The target is a DUF2087 domain-containing protein from Bacillota.

Target sequence: MEQKLNIKRFLDDSGRITQLPQKQKVRYALLEYLAEKFEIDCSYTERDVNDICNKWHTFEDYFLLRRELVDNGLLCRERDDSIYWKVPINTKERKVNDEY

Starting nanobody, numbered sequentially along the chain: EVQLLESGGGEVQPGGSLRLSCAASGFTISSYMMSWYRQAPGKQREWVSVISPGGRTAYAESVKGRFTISRDNAKNTLYLQMSSLRAEDTAVYYCAKGKIPSDYGGSQYWGQGTLVTVKP

This is the structural model for those sequences.
């Protein structure tokens, strides 16, 4: 039953995110989906990140998405904000959530 | 021509330490994400560590706290300091040069690898 709780309700027909819900679980799943649009071993400027975020959402707030990606540990950035990169995980989507 | 030459591998006892080196030529290592990967016999290659152009680092959970990635930009050389080595760290270790989005015409480059063997 709960496996039908998917992110598709928050995507348009082109797979763009139409809103970020308040529920932490679904919100994070949408951000993980967005993070999949970034390549491992690639460095991105702020503009590159903005462009990818803009390609994959509809509500004209790439700043929110970029901040959320960083705040949730899905992207890292340099201290001077010049370069962003995806946090590598050994091709696994599930690490651990059993402690909580 | 981009070249990556790993060295420093060898045999070590459990709990031992090794420092791997990756001498790079044909590009400036501080301009790219630089990574270490490893491949044990019969297993898929796995990511170990990365250093960003600005010097920020990340590690696979299995090596966090035991391995340290670093670089010497003047020598254009990447390092992996390995400590508290375990049998499961036995693998060929590879250095990898990252890409940038505007540079997709370029290839991702790997070295030939250096063998690390942790003997029981």
């Amino acid at each position: 039953m709960e496996q039908k709780l998917n992110i598709k309700r928050f995507l348009d027909d082109s797979g763009r995110i139409t809103q970020l819900p308040q529920k932490q679980k679904v919100r994070y799943a949408l951000l993980e989906y967005l993070a999949e649009k970034f390549e491992i071993d690639c460095s991105y400027t702020e503009r590159d990140v903005n462009d990818i975020c803009n390609k994959w959402h509809t509500f004209e707030d790439y700043f929110l998405l970029r901040r959320e990606l960083v705040d949730n540990g899905l992207l890292c950035r340099e201290r001077d904000d010049s370069i962003y990169w995806k946090v590598p995980i050994n091709t696994k989507e599930r690490k651990v959530n059993d402690e909580y | 021509e981009v070249q990556l030459l790993e060295s420093g591998g060898g045999e070590v006892q459990p709990g031992g330490s090794l420092r791997l080196s990756c001498a790079a030529s044909g590009f400036t290592i501080s301009s790219y994400m630089m990574s270490w990967y490893r491949q044990a016999p019969g297993k898929q290659r796995e990511w170990v560590s990365v250093i960003s152009p600005g010097g920020r680092t990340a590690y696979a959970e299995s090596v966090k706290g035991r391995f340290t990635i670093s670089r010497d930009n003047a020598k254009n050389t990447l390092y992996l300091q390995m400590s508290s080595l375990r049998a499961e760290d036995t693998a060929v270790y590879y250095c990898a040069k990252g890409k940038i989005p505007s540079d997709y015409g370029g290839s991702q480059y790997w070295g030939q690898g250096t063998l690390v063997t942790v003997k029981p």

All structures and binding outcomes here are computed predictions; none comes from an experiment.

## Candidate 1

What does K99->L, in the binder's CDR3, do to binding?

Prediction: It greatly impairs binding, so the starting design remains the incumbent, the best so far. K99 forms backbone-to-backbone hydrogen bonds with target D41 and S43, whereas the leucine variant has no reliable placement on the target. Leucine has the same backbone groups, so its branched, nonpolar side chain is the likely difficulty.

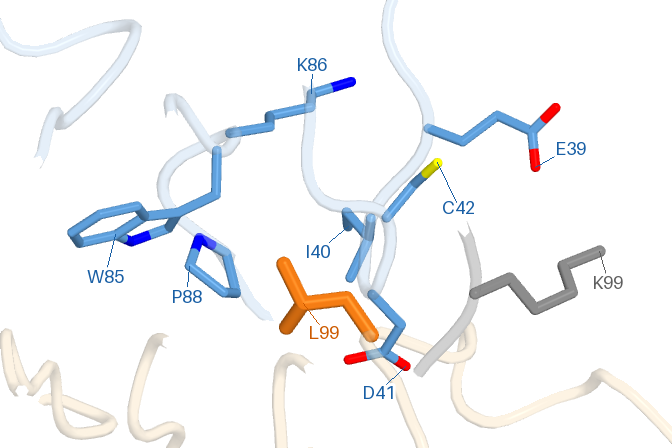
K99->L overlaid on the incumbent's pose near target E39, D41 and C42, with the old side chain gray, the new one orange and target residues blue. Each close-up shows one of several predicted models, with close polar atoms joined by dashes; some don't hold up in repeat predictions, and the text doesn't count them.

## Candidate 2

How does G54->Y, in CDR2, compare?

Prediction: This is a far poorer predicted binder. The backbone of G54 hydrogen-bonds to target E78, and with tyrosine there the complex becomes uncertain. The loop may need glycine's small size or its freedom to turn tightly.

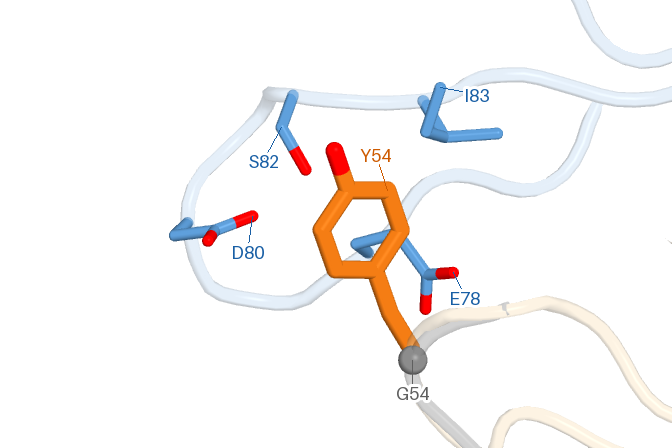
G54->Y overlaid on the incumbent's pose beside target E78, D80, S82 and I83.

## Candidate 3

What follows from the CDR2 pair G54->N/R56->F?

Prediction: Binding is predicted to diminish sharply. In the incumbent, G54 bonds to target E78, while R56 hydrogen-bonds to the backbone of target R77 and lies against target W85. The candidate finds no dependable fit. A phenylalanine side chain cannot donate a hydrogen bond, but either replacement could be responsible.

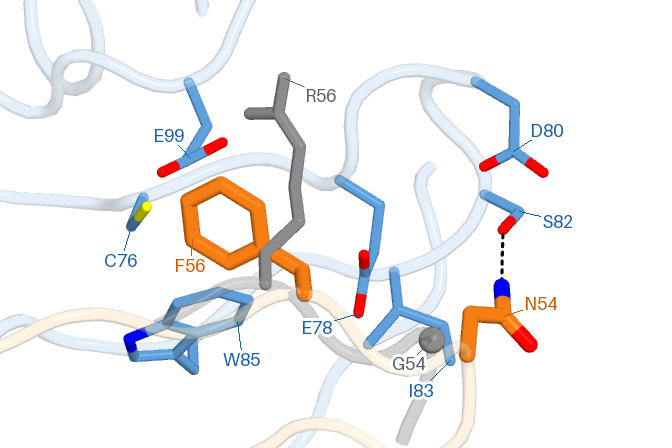
G54->N/R56->F with target C76, E78, I83 and W85.

## Candidate 4

How does the binder fare with S52->H/Y104->W, in CDR2 and CDR3?

Prediction: The pair is predicted to impair binding severely. Binder S52 hydrogen-bonds to target E78 and touches target W85, while Y104 has no consistent partner. With both side chains enlarged, no clear binding arrangement emerges, and their effects cannot be separated.

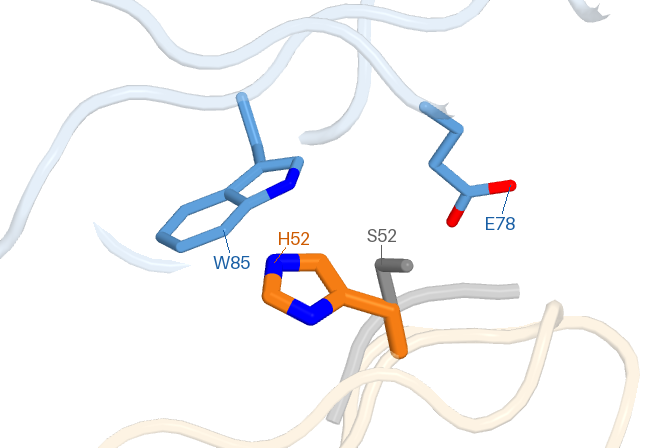
S52->H beside target E78 and W85.

## Candidate 5

What happens with A58->Q/K99->R, in CDR2 and CDR3?

Prediction: The candidate is a far better predicted binder and becomes the incumbent. A58 has no lasting contact, but the longer Q58 reaches target W85 with a hydrogen bond. R99 keeps the backbone bonds to target D41 and S43 and adds a salt bridge to the acidic target E39. Both replacements gain an interaction, so neither can take the credit alone.

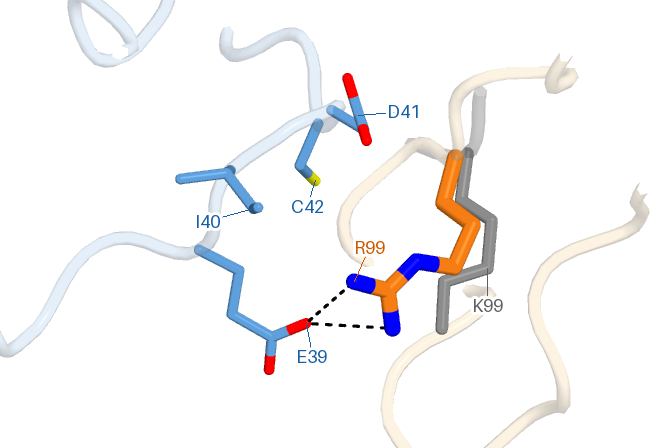
K99->R with target E39, I40, D41 and C42.

## Candidate 6

Does P53->L/R56->Y, within CDR2, help or hurt?

Prediction: It greatly diminishes predicted binding. P53 only grazes target E78 in the incumbent, while R56 engages the target's R77 backbone and W85. The candidate cannot be placed with confidence. Losing proline's rigidity, arginine's contacts or both could account for this.

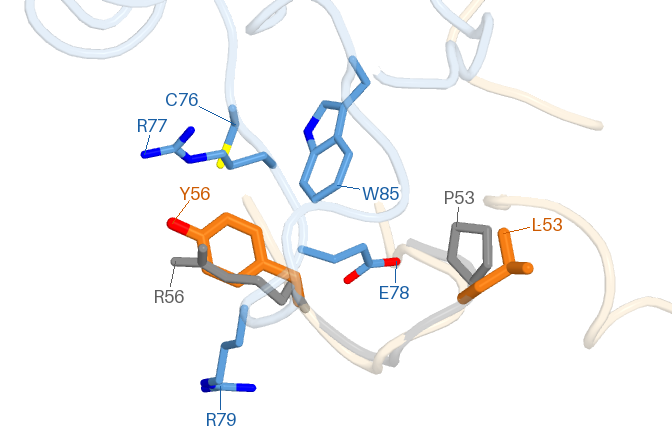
P53->L/R56->Y overlaid on the incumbent's pose near target R77, E78 and W85.

## Candidate 7

What is the effect of G98->L/Q108->T, toward the two ends of CDR3?

Prediction: A much poorer predicted binder results. G98 brushes target D41, and Q108 both hydrogen-bonds to that aspartate and rests against it. With the replacements, no convincing complex forms. Leucine may crowd the site, or threonine may be too short to reach it.

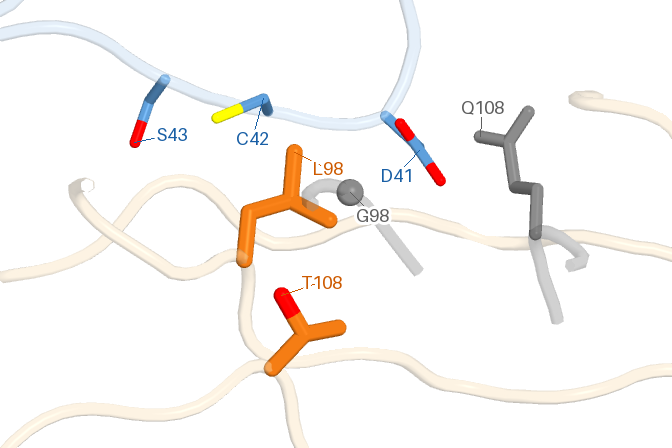
G98->L/Q108->T beside target D41, C42 and S43.

## Candidate 8

What about Y104->I alone, in CDR3?

Prediction: This replacement is predicted to impair binding heavily. Y104 makes no persistent contact with the target, yet the isoleucine variant lacks a trustworthy pose. The contacts do not explain the loss; tyrosine may help shape the loop.

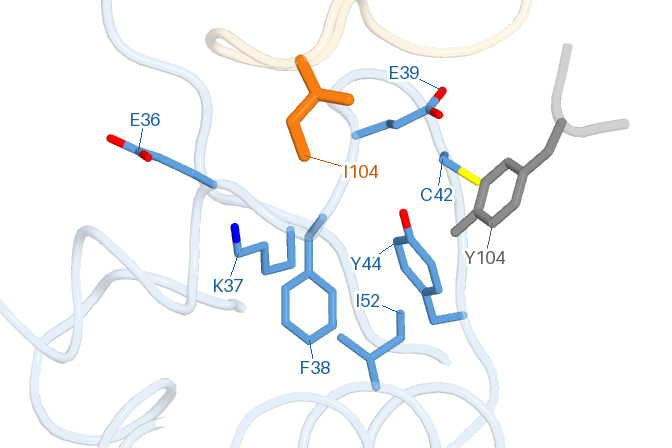
Y104->I overlaid on the incumbent's pose, with target K37, F38, E39 and Y44.

## Candidate 9

How does S35->G, in CDR1, turn out?

Prediction: Predicted binding is greatly diminished. The hydroxyl of S35 hydrogen-bonds to target D41, which binder Y37 and Q108 also engage. Glycine removes that hydroxyl, and the binder's position becomes uncertain. The aspartate's charge probably needs these polar partners around it.

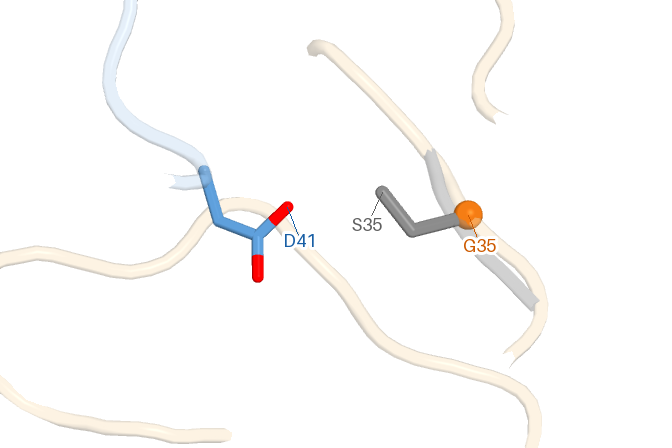
S35->G overlaid on the incumbent's pose next to target D41.

## Candidate 10

What does R99->Q, in CDR3, change?

Prediction: Predicted binding is essentially unchanged, and the incumbent keeps R99. Glutamine gives up the salt bridge to target E39 but retains the backbone bonds to target D41 and S43. The bridge therefore seems dispensable, which hints that Q58 matters in candidate 5. Lysine, arginine and glutamine all support the backbone pairing and, unlike leucine, are long and polar.

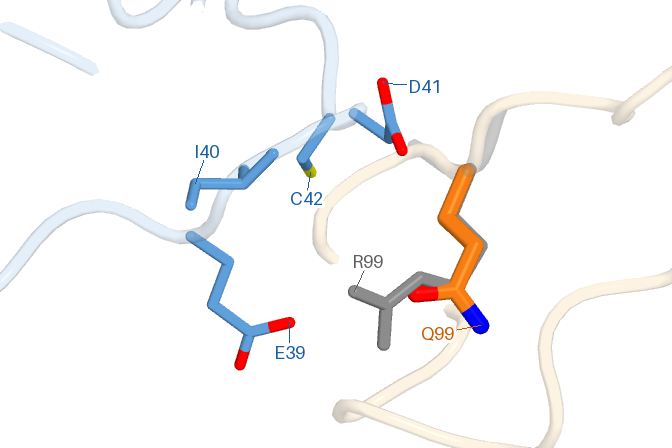
R99->Q with target E39, I40, D41 and C42.

## Candidate 11

Is S52->Y, in CDR2, a gain or a loss?

Prediction: It makes a far poorer predicted binder. Serine bonds to target E78 while sitting against target W85, and the tyrosine variant has no well-defined fit. Tyrosine also offers a hydroxyl, but at the end of a ring that is probably too large for this space.

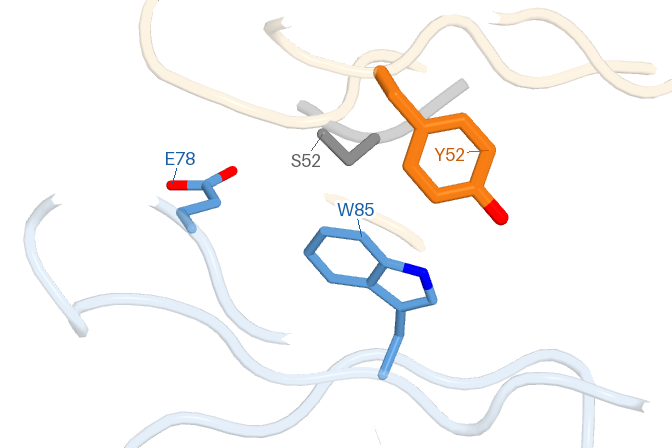
S52->Y beside target E78 and W85.

## Candidate 12

How does R56->I, also in CDR2, perform?

Prediction: It is predicted to impair binding drastically. Arginine bonds to the target's R77 backbone and lies along its W85, whereas isoleucine leaves the complex unresolved. This time position 56 changes alone, suggesting that a nonpolar surface cannot substitute for arginine's reach and hydrogen bonding.

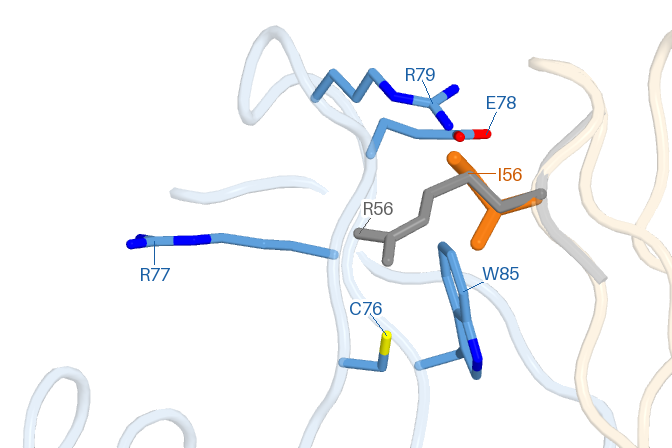
R56->I overlaid on the incumbent's pose near target R77, E78 and W85.

## Candidate 13

What does the CDR3 replacement G98->L do by itself?

Prediction: Predicted binding again diminishes steeply. Glycine only skims target D41, and with leucine the binder has no credible placement even though Q108 is intact. This replacement is thus sufficient for a loss like that of candidate 7. A residue with little contact may still matter by leaving room for its neighbours.

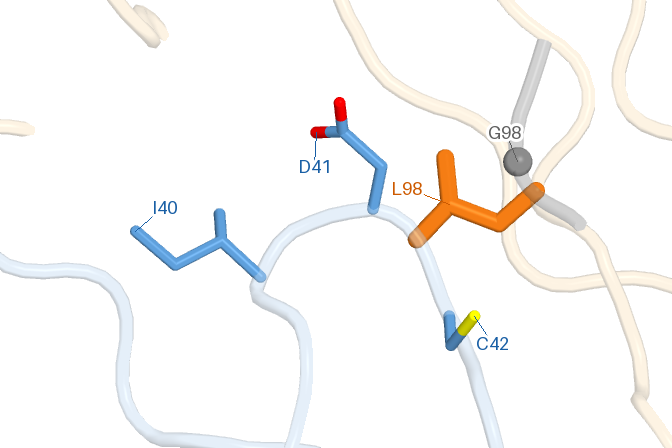
G98->L with target I40, D41 and C42.

## Candidate 14

Where does Q108->H, in CDR3, leave the design?

Prediction: It is predicted to improve binding and gives the new incumbent. Like glutamine, histidine hydrogen-bonds to target D41 and presses against it. Elsewhere, binder R99 gains contact with target C42, while binder P101 loses contact with target D48. The stiffer ring may hold its hydrogen bond more steadily, though the contacts give no clear reason for the gain.

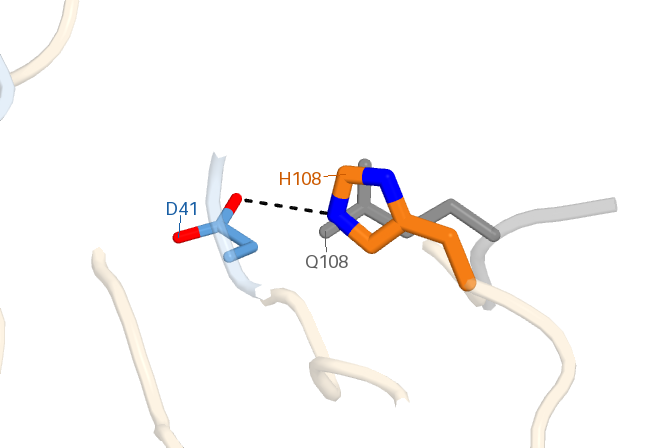
Q108->H next to target D41.

## Candidate 15

What comes of S52->K/P101->Y, in CDR2 and CDR3?

Prediction: The combination is a poorer predicted binder. Y101 keeps proline's contacts with target C42 and Y44, extends to target D48 and I52, and adds a backbone-to-backbone bond with target S43. Binder S102 also gains a hydrogen bond to target D48.

In CDR2, K52 stays against target W85 and trades serine's hydrogen bond to target E78 for a salt bridge. Binder R56 now also pairs with that glutamate, leaving the target's R77 backbone and W85, and binder G54 loses its bond to target E78. This rearrangement may outweigh the added CDR3 contacts, but the pair alone cannot establish that.

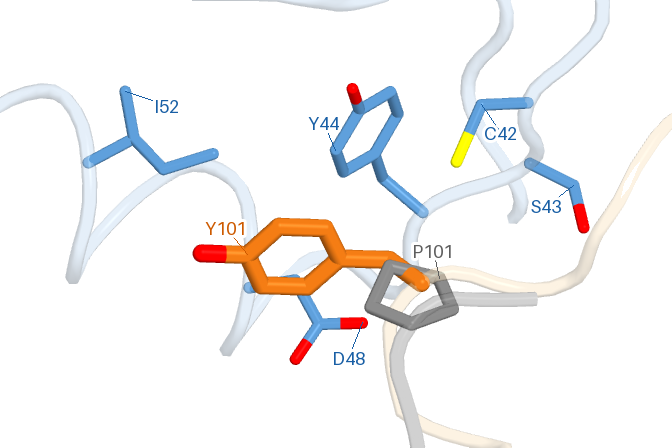
P101->Y with target C42, S43, Y44, D48 and I52.

## Candidate 16

How does I100->L, in CDR3, affect binding?

Prediction: The swap is predicted to impair it. Isoleucine lightly touches target S43, and leucine makes similarly faint contact with target C42 and S43. Meanwhile, binder R99 no longer rests on target C42. Moving the side chain's branch point may shift this stretch of the loop.

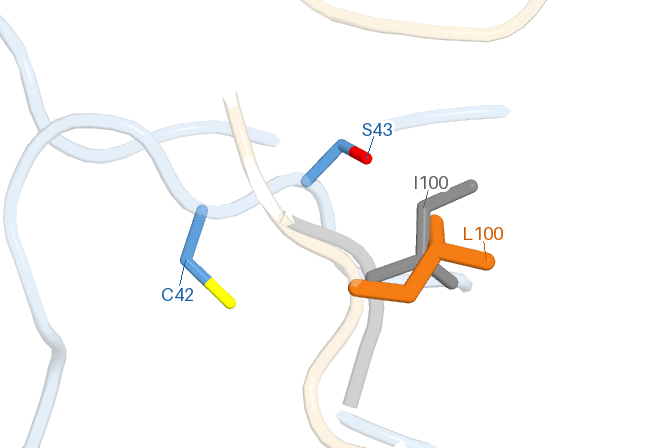
I100->L beside target C42 and S43.

## Candidate 17

What does P101->F, in CDR3, bring?

Prediction: It boosts predicted binding and is carried forward. Proline touches target C42 and Y44, while phenylalanine covers these and target D48 and I52 as well. F101 also forms a backbone-to-backbone bond with target S43, plausibly through the amide hydrogen that proline lacks. Farther away, binder S62 gains a backbone hydrogen bond to target E93. Tyrosine makes the same local contacts in candidate 15, which points to S52->K as the likely liability there.

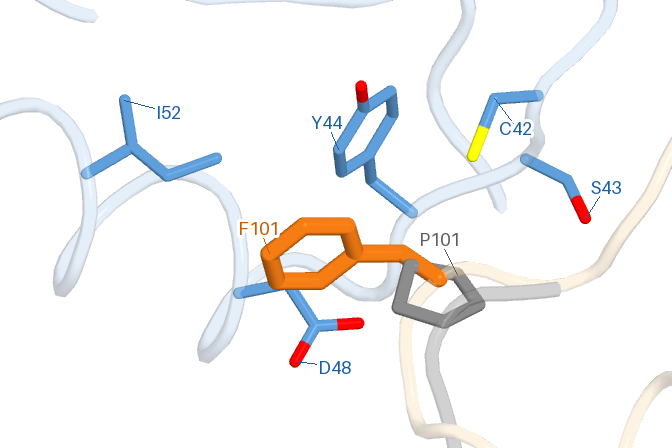
P101->F with target C42, S43, Y44, D48 and I52.

## What the target wants

The best design carries A58->Q/K99->R/P101->F/Q108->H and is a far better predicted binder than the start, with a confidently modelled interface.

Final sequence: EVQLLESGGGEVQPGGSLRLSCAASGFTISSYMMSWYRQAPGKQREWVSVISPGGRTQYAESVKGRFTISRDNAKNTLYLQMSSLRAEDTAVYYCAKGRIFSDYGGSHYWGQGTLVTVKP

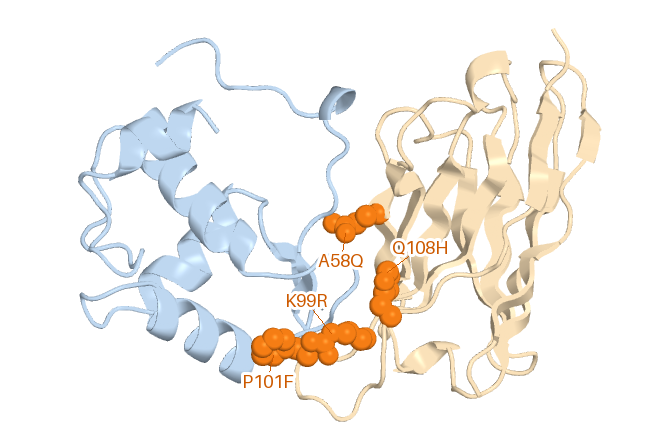
The whole final complex, with the target pale blue, the binder pale orange and side chains that differ from the start as orange spheres.

The predictions favor surrounding target D41 with hydrogen-bonding side chains: binder S35, Y37 and position 108, where histidine outperforms glutamine. In CDR3, they favor backbone pairing with target D41 and S43, a long polar residue at 99 that need not be charged, and phenylalanine at 101 to cover target C42, Y44, D48 and I52.

Around target E78 and W85, the favored CDR2 has a small serine at 52, glycine at 54, arginine at 56 and glutamine at 58. Binder M33 also lies against target W85, and P53 against target I83. The framework adds contacts that no candidate tests: E46 forms a salt bridge with target K92, W47 meets target P88 and N90, and E61 and S62 bond to target E93.

The predictions disfavor bulk at binder positions 52, 54 and 98, loss of the S35 hydroxyl, a hydrophobic substitute for R56, and leucine at 99 or 100. They also favor keeping Y104, even though it has no steady partner on the target.